Interviewer: The target is a copper-binding protein from Alphaproteobacteria, and the binder is an antibody Fv.

Target sequence: MTRSESLMLASLALTFPAATLAGQPDWSHPMPVHVDLSSFKFAPATIRLKAGQPVLLHLVNASSGGHDFTAKDFFAAASVRSSDAAKISKGSIEVAGHQSAEVALVPKAGRYSLRCSHAFHSTLGMKGTILVQ

Starting heavy and light chains: VH: EVQLVQSGAEVKKPGESLKISCKGSGYTNVNVFIGWVRQMPGKGLEWMGIIIMENGVARYSPSFQGQVTISADKSITTAYLQWSSLKASDTAMYYCARHDWGTRSGFDHWGQGTLVTVSS VL: DIVMTQTPLSSPVTLGQPASISCRSSQSLVLSDGVNLLYWLQQRPGQPPRLLIYEASNRYSGVPDRFSGSGAGTDFTLKISRVEAEDVGVYYCMQTFQYPLTFGGGTKVEIK

The two are predicted to dock like this:
Amino acid sequence: MTRSESLMLASLALTFPAATLAGQPDWSHPMPVHVDLSSFKFAPATIRLKAGQPVLLHLVNASSGGHDFTAKDFFAAASVRSSDAAKISKGSIEVAGHQSAEVALVPKAGRYSLRCSHAFHSTLGMKGTILVQ
Amino acid sequence: EVQLVQSGAEVKKPGESLKISCKGSGYTNVNVFIGWVRQMPGKGLEWMGIIIMENGVARYSPSFQGQVTISADKSITTAYLQWSSLKASDTAMYYCARHDWGTRSGFDHWGQGTLVTVSS
Amino acid sequence: DIVMTQTPLSSPVTLGQPASISCRSSQSLVLSDGVNLLYWLQQRPGQPPRLLIYEASNRYSGVPDRFSGSGAGTDFTLKISRVEAEDVGVYYCMQTFQYPLTFGGGTKVEIK
Repeated sequence: MTRSESLMLASLALTFPAATLAGQPDWSHPMPVHVDLSSFKFAPATIRLKAGQPVLLHLVNASSGGHDFTAKDFFAAASVRSSDAAKISKGSIEVAGHQSAEVALVPKAGRYSLRCSHAFHSTLGMKGTILVQ
Repeated sequence: EVQLVQSGAEVKKPGESLKISCKGSGYTNVNVFIGWVRQMPGKGLEWMGIIIMENGVARYSPSFQGQVTISADKSITTAYLQWSSLKASDTAMYYCARHDWGTRSGFDHWGQGTLVTVSS
Repeated sequence: DIVMTQTPLSSPVTLGQPASISCRSSQSLVLSDGVNLLYWLQQRPGQPPRLLIYEASNRYSGVPDRFSGSGAGTDFTLKISRVEAEDVGVYYCMQTFQYPLTFGGGTKVEIK
């Protein structure tokens, strides 16, 4: 009992540890992962992650035109932070010119295709691999 | 309305240089590709290369690499196709085509063509 | 390079009758999300190419519904349900799956 007591019998202040539900990821310190979406490339083109380790995916588009981060099987297998789920549409995160996006997730082991789904972008080399080990 | 207007027909001799143009109108954004296509007399279509208007980077089909230069001036929405030394085998119709980054339709706007005739 | 093979080379057709044009690619054109990067163009006599069909089966804006595209992977078909006089010309398939971009050899549609 943390007694918030004085000589006047002050109220007991109760402190509780932060409740964590079983199976929920710890979002307090996700590993930052930076990906550059410009010049019709992902940099890095191979994104290496550890299975079960929470990550903060930081996507930066320094170009003037839109790009996206399309990885349908990767996002479908991952546990995405609920506050970020709306940023993913049909397995894709759209990043407008000169903008960035952040999504926290716990990746699942596997090897996943990555591409930009804007027409011709993958043909020009805007594709990659996400390797979760 | 999006339009691509190419420079006029050319009659040249072997060894001469040439630069032809493809000017876009009805749009101002630079998030487009311009492609160049050759059609030799009585033959089919061949991709020569494309240029990213936003940054001026050109990519060539292997058989045209080192044979032509594709360039752009995005301030006037214009792409160029250039030879330093023409050959008789360069006699062909040359088309430009535009693809907007934001669409799925691919090269949906085409120029009227530039006829290049190279003969002694 | 992906080789695009069209058949027939020439398709003489009676006005109002159907025409069918085949395009076969040397490699699959399907992306991991199921999209086929195959396009159909029309070139009327003396005119530049014109987009008809994108991504194998989608009609481009302003293209009459008598044109339809089908197929997947390596085998694609363009059909004209009832050929009109204005449909005379050469039809090309084109792939954007892999650089360099490549065309088929063309199929001439003409009225007999």

Which site does the antibody face?

Designer: It faces target loops carrying Phe40, Ser63 to Gly66 and Ser117 to Phe120, a helical stretch from His121 to Leu124, and strand residues including Arg115 and Lys127. Numbering runs sequentially along each chain, without an antibody scheme. All structures and outcomes here are computed predictions, untested by experiment.

Interviewer: What happens with heavy-chain glycine 106 to tyrosine?

Designer: It ranks lower than the start, which remains the working design. Gly106 just grazes target Phe120, and with tyrosine the complex cannot be placed reliably. There may be too little room for a ring, but no contacts are available to confirm that.

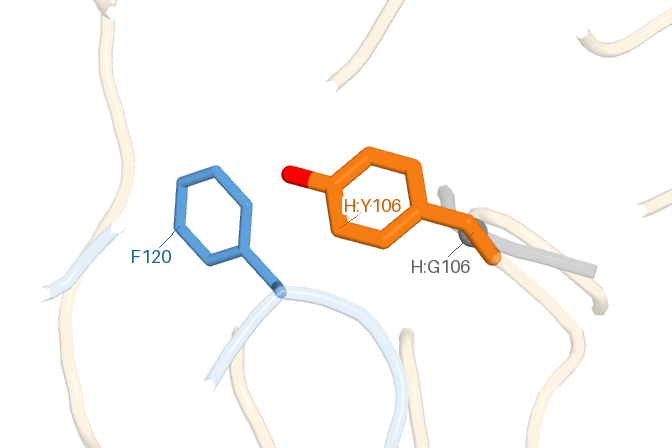
Heavy-chain glycine 106 to tyrosine near target Phe120, with the old residue gray, the new one orange and the target blue. Only one of the repeated predictions is pictured each time, with dashes for its possible hydrogen bonds; the text counts only contacts that most of the models share.

Interviewer: And light-chain aspartate 33 to proline?

Designer: The ranking is about the same, so aspartate stays. Asp33 rests against target Lys72 and forms a salt bridge with Arg115, whereas proline only brushes Lys72. Contacts also shift elsewhere, and gains such as light-chain Leu31 meeting target Ser117 may offset the losses.

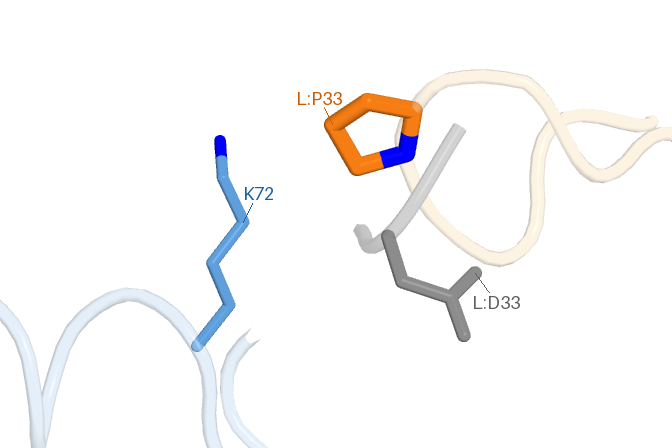
Light-chain aspartate 33 to proline near target Lys72, with the old binder overlaid on the new pose.

Interviewer: How does heavy-chain glutamate 54 to histidine fare?

Designer: That design ranks far lower and is dropped. Glu54 hydrogen-bonds to the side chain and backbone of target Ser64, while histidine yields no dependable pose. A flexible carboxylate probably suits those hydrogen-bond donors better than a mostly neutral ring does.

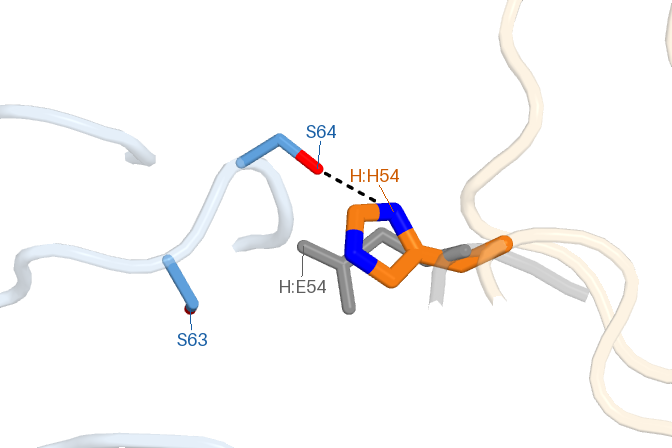
Heavy-chain glutamate 54 to histidine, with target Ser63 and Ser64.

Interviewer: What about light-chain tyrosine 99 to leucine?

Designer: It ranks far higher and becomes the working design. Tyrosine hardly meets target Thr123, but leucine settles against it. A compact, branched side chain may fit this helical surface better, although that modest contact change does not fully explain so large a gain.

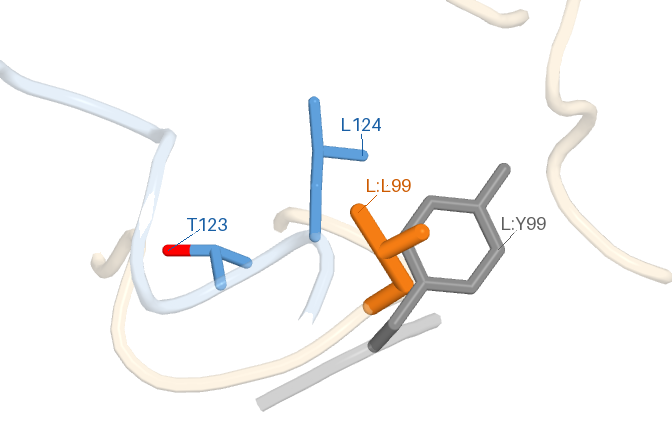
Light-chain tyrosine 99 to leucine beside target Thr123 and Leu124.

Interviewer: And light-chain leucine 31 to glutamate?

Designer: This ranks higher and is carried forward. Like leucine, glutamate lies against target Arg115, but it adds a hydrogen bond to Ser122 and a salt bridge with Lys127. Its negative charge appears to complement this basic patch.

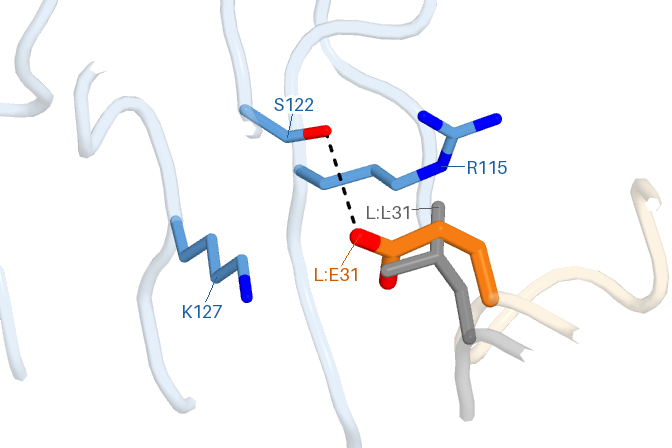
Light-chain leucine 31 to glutamate among target Arg115, Ser122 and Lys127.

Interviewer: What does light-chain aspartate 33 to phenylalanine do?

Designer: It ranks roughly level with the working design and is not kept. The ring preserves contact with target Thr70, Lys72 and Arg115 and reaches Ser117, but the Arg115 salt bridge and a backbone hydrogen bond to Lys72 disappear. Added surface contact may balance lost polar bonds, with further trades in the heavy chain.

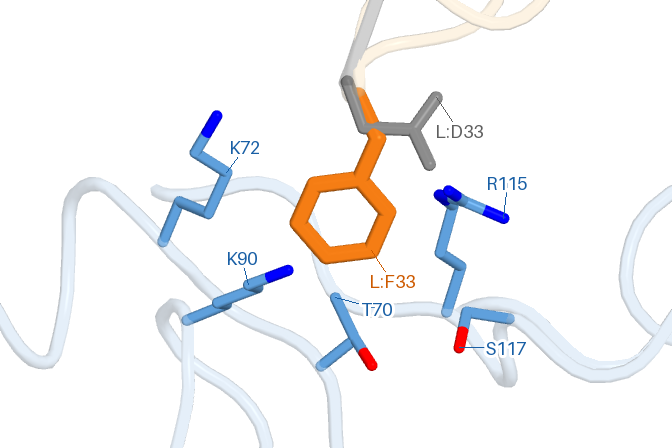
Light-chain aspartate 33 to phenylalanine near target Thr70, Lys72, Arg115 and Ser117, with the old binder overlaid on the new pose.

Interviewer: And light-chain aspartate 33 to glutamine?

Designer: The ranking hardly moves, and aspartate remains. Glutamine gives up the salt bridge but hydrogen-bonds to the target backbone at Lys72 and Ser113. Meanwhile, light-chain Glu31 pairs with target Arg115 and loses its bonds to Ser122 and Lys127. This patch seems to accept alternative arrangements.

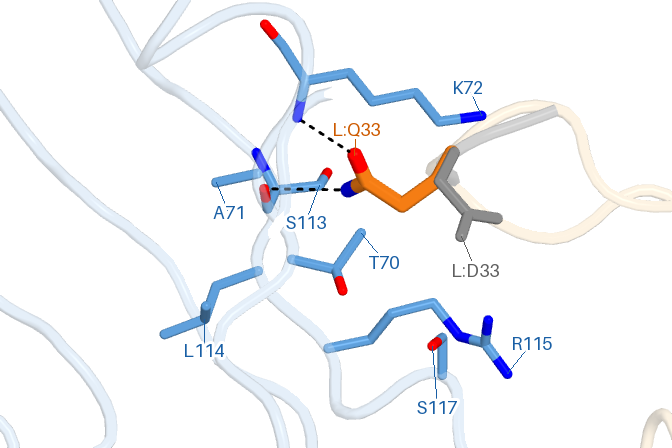
Light-chain aspartate 33 to glutamine, with target Thr70, Lys72, Ser113 and Arg115.

Interviewer: How about heavy-chain glycine 102 to asparagine?

Designer: Asparagine ranks higher and joins the working design. Glycine only skims target His118, whereas asparagine hydrogen-bonds to the backbone of Gly66. The amide plausibly helps by reaching a polar group that glycine, lacking a side chain, cannot.

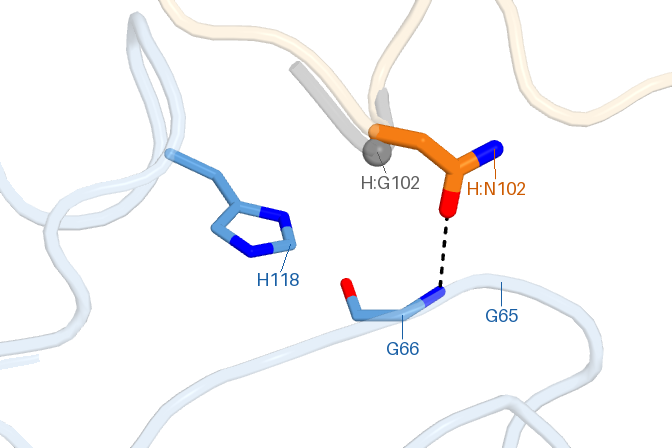
Heavy-chain glycine 102 to asparagine beside target Gly65, Gly66 and His118.

Interviewer: What happens with heavy-chain arginine 104 to alanine?

Designer: The design ranks lower, so arginine stays. Arg104 lies along target Ser117 and hydrogen-bonds to it, while alanine makes only glancing contact with Ala119. Light-chain Leu101 also loses touch with target Phe120. Heavy-chain Glu54 regains bonds to target Ser64 that have lapsed in the working design, apparently without making up the difference.

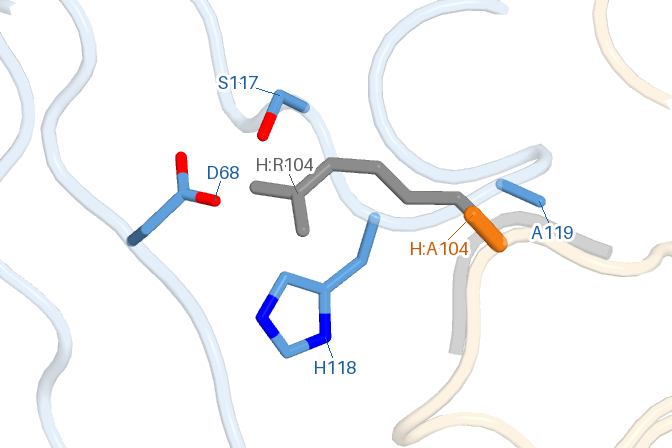
Heavy-chain arginine 104 to alanine near target Asp68, Ser117, His118 and Ala119.

Interviewer: And heavy-chain arginine 104 to aspartate?

Designer: It also ranks lower and is set aside. Aspartate loses the hydrogen bond and sits only loosely by target Ser117, His118 and Ala119. Both replacements are shorter and remove a positive charge, so either reach or charge could matter.

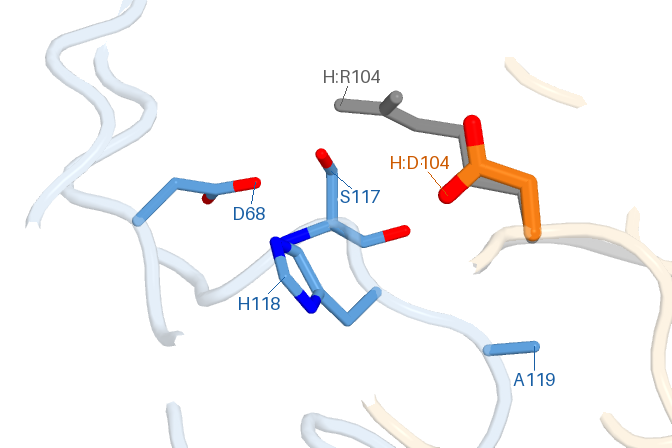
Heavy-chain arginine 104 to aspartate near target Asp68, Ser117, His118 and Ala119.

Interviewer: What about heavy-chain valine 30 to isoleucine?

Designer: The rank is essentially unchanged, and valine stays. Either residue merely brushes target Ser64, so the extra carbon seems to find nothing useful.

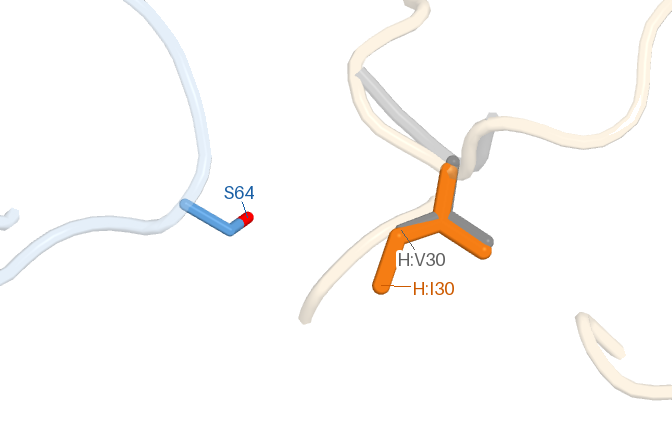
Heavy-chain valine 30 to isoleucine beside target Ser64.

Interviewer: And light-chain leucine 101 to isoleucine?

Designer: The two rank about equally, so leucine remains. Both press against target Phe120, suggesting that either hydrophobic shape serves. Heavy-chain Arg104 loses its hydrogen bond to target Ser117 here, so that bond alone probably does not explain the preference for arginine.

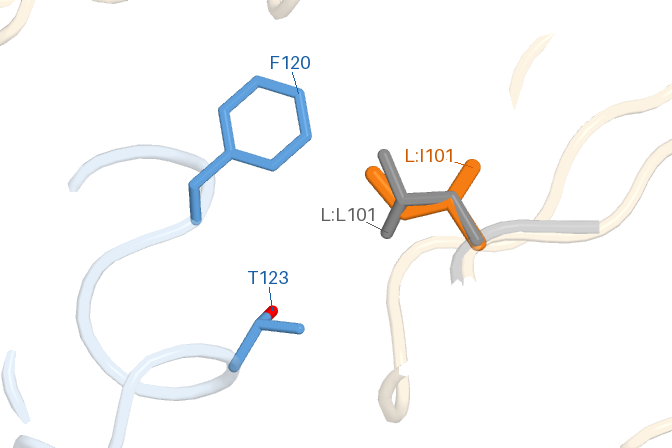
Light-chain leucine 101 to isoleucine, with target Phe120 and Thr123.

Interviewer: How does light-chain valine 35 to tyrosine fare?

Designer: It comes out about level and is not adopted. Despite its size, tyrosine stays as marginal to target Arg115 as valine. Hydrogen bonds from heavy-chain Arg104 to target Ser117 and from light-chain Glu31 to target Ser122 drop out without evident cost.

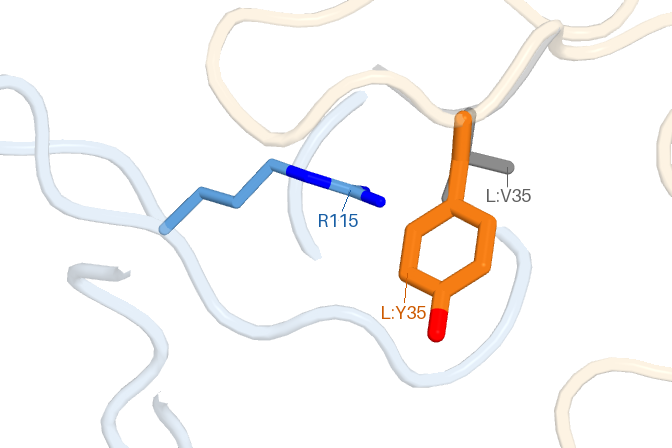
Light-chain valine 35 to tyrosine near target Arg115.

Interviewer: What about heavy-chain tryptophan 101 to leucine?

Designer: That mutation ranks far lower and is rejected. Tryptophan spans target Phe40, Ser63, Gly65, His67 and His121, and hydrogen-bonds to the Gly66 backbone. Leucine keeps its own backbone bonds to target His118 and His121 and still meets Phe40 and His121, but loses the stretch from Ser63 to His67. It presumably falls short because it lacks both the broad ring and its hydrogen-bond donor.

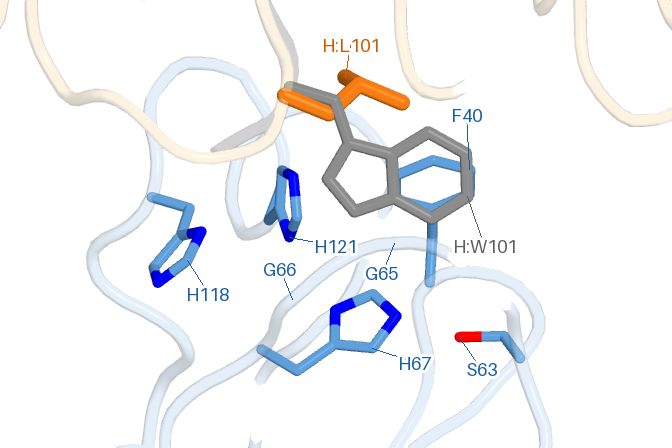
Heavy-chain tryptophan 101 to leucine among target Phe40, Ser63, Gly65, Gly66, His67 and His121.

Interviewer: And heavy-chain tryptophan 101 to phenylalanine?

Designer: Phenylalanine ranks lower, so tryptophan stays. It contacts target Phe40 and His121 but loses the same stretch, plus the backbone bond to His121. The penalty is milder than leucine's, perhaps because a flat ring partly mimics tryptophan, though the contacts do not explain the difference.

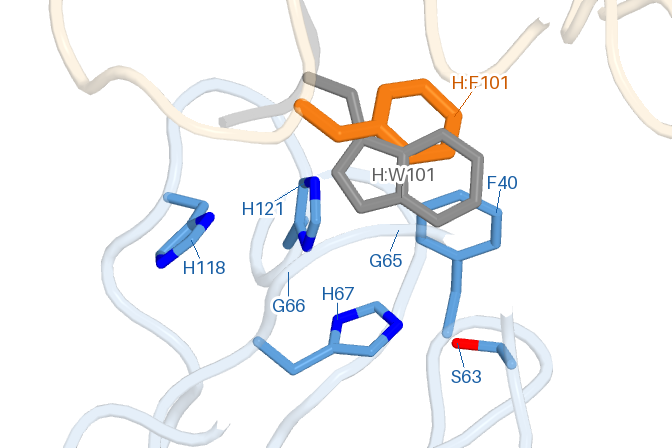
Heavy-chain tryptophan 101 to phenylalanine among target Phe40, Ser63, Gly65, Gly66, His67 and His121.

Interviewer: What does heavy-chain histidine 99 to serine do?

Designer: It ranks higher and enters the working design. Histidine contacts target Ala119 and Phe120 and hydrogen-bonds to the Ala119 backbone, while serine keeps only the Phe120 contact. Those losses do not account for the gain, but a smaller residue might relieve crowding.

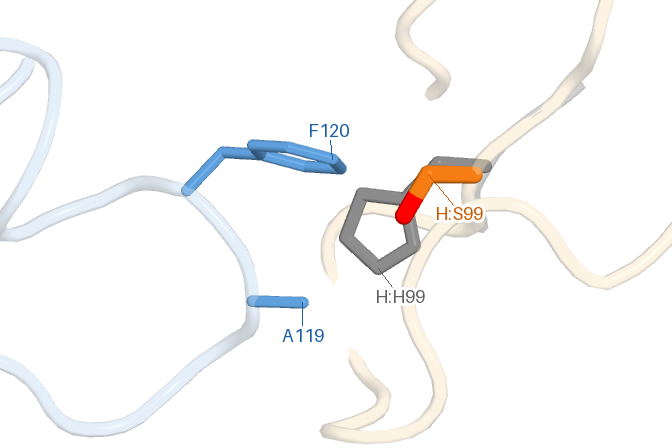
Heavy-chain histidine 99 to serine beside target Ala119 and Phe120.

Interviewer: And heavy-chain arginine 59 to glycine?

Designer: There is little change in rank, and arginine is retained. It hydrogen-bonds to the backbone of target Leu124 in the starting design but scarcely reaches that residue in the working design. Glycine makes no consistent contact, and there seems little to lose.

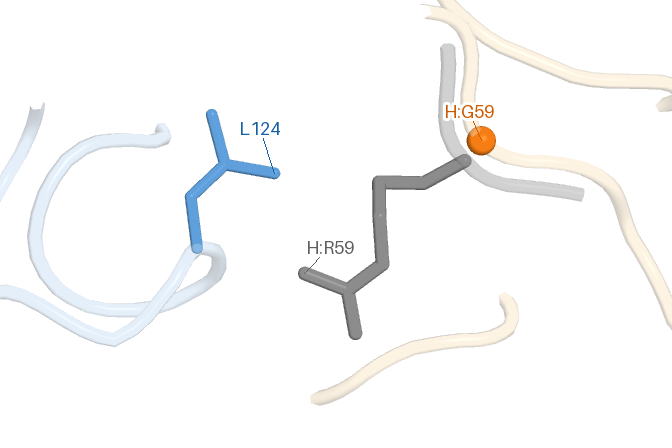
Heavy-chain arginine 59 to glycine near target Leu124.

Interviewer: Which design is best overall?

Designer: The one combining light-chain Leu99 and Glu31 with heavy-chain Asn102 and Ser99. It ranks far higher than the start, and its interface is predicted with confidence.

Final sequences: VH: EVQLVQSGAEVKKPGESLKISCKGSGYTNVNVFIGWVRQMPGKGLEWMGIIIMENGVARYSPSFQGQVTISADKSITTAYLQWSSLKASDTAMYYCARSDWNTRSGFDHWGQGTLVTVSS VL: DIVMTQTPLSSPVTLGQPASISCRSSQSLVESDGVNLLYWLQQRPGQPPRLLIYEASNRYSGVPDRFSGSGAGTDFTLKISRVEAEDVGVYYCMQTFQLPLTFGGGTKVEIK

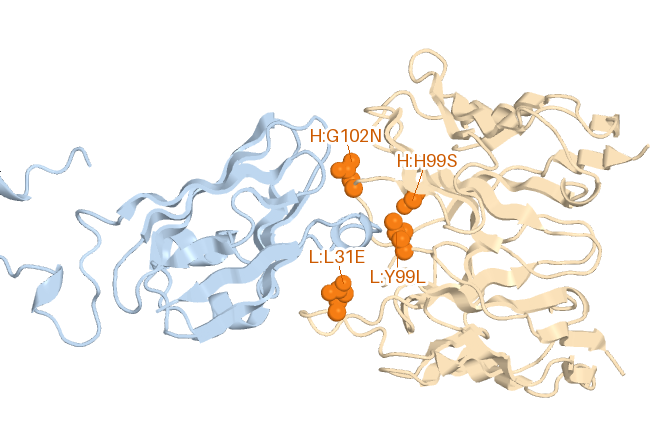
The final complex, with the target pale blue, the binder pale orange and side chains that differ from the start as orange spheres.

Interviewer: So what does this target want from a binder?

Designer: The predictions favor hydrophobic cover for target Phe40 and Phe120. Heavy-chain Phe33 meets both, heavy-chain Ile52 meets Phe40, and heavy-chain Ile50 and Phe107 join light-chain Leu101 around Phe120, though of these only Leu101 is varied. Heavy-chain 101 favors tryptophan, which bridges target Phe40, His121 and the Gly66 loop.

Around that core, the preferred heavy-chain residues are a small serine at 99, an amide at 102 for the target backbone, and a long, positive arginine at 104. The light chain does best with leucine at 99 against target Thr123 and glutamate at 31 facing target Arg115 and Lys127.

The predictions disfavor shrinking heavy-chain Trp101 or Arg104, or placing tyrosine at heavy-chain 106 or histidine at heavy-chain 54. Light-chain 33 and 35 and heavy-chain 30 and 59 tolerate the mutations tried, but show no clear gain from them.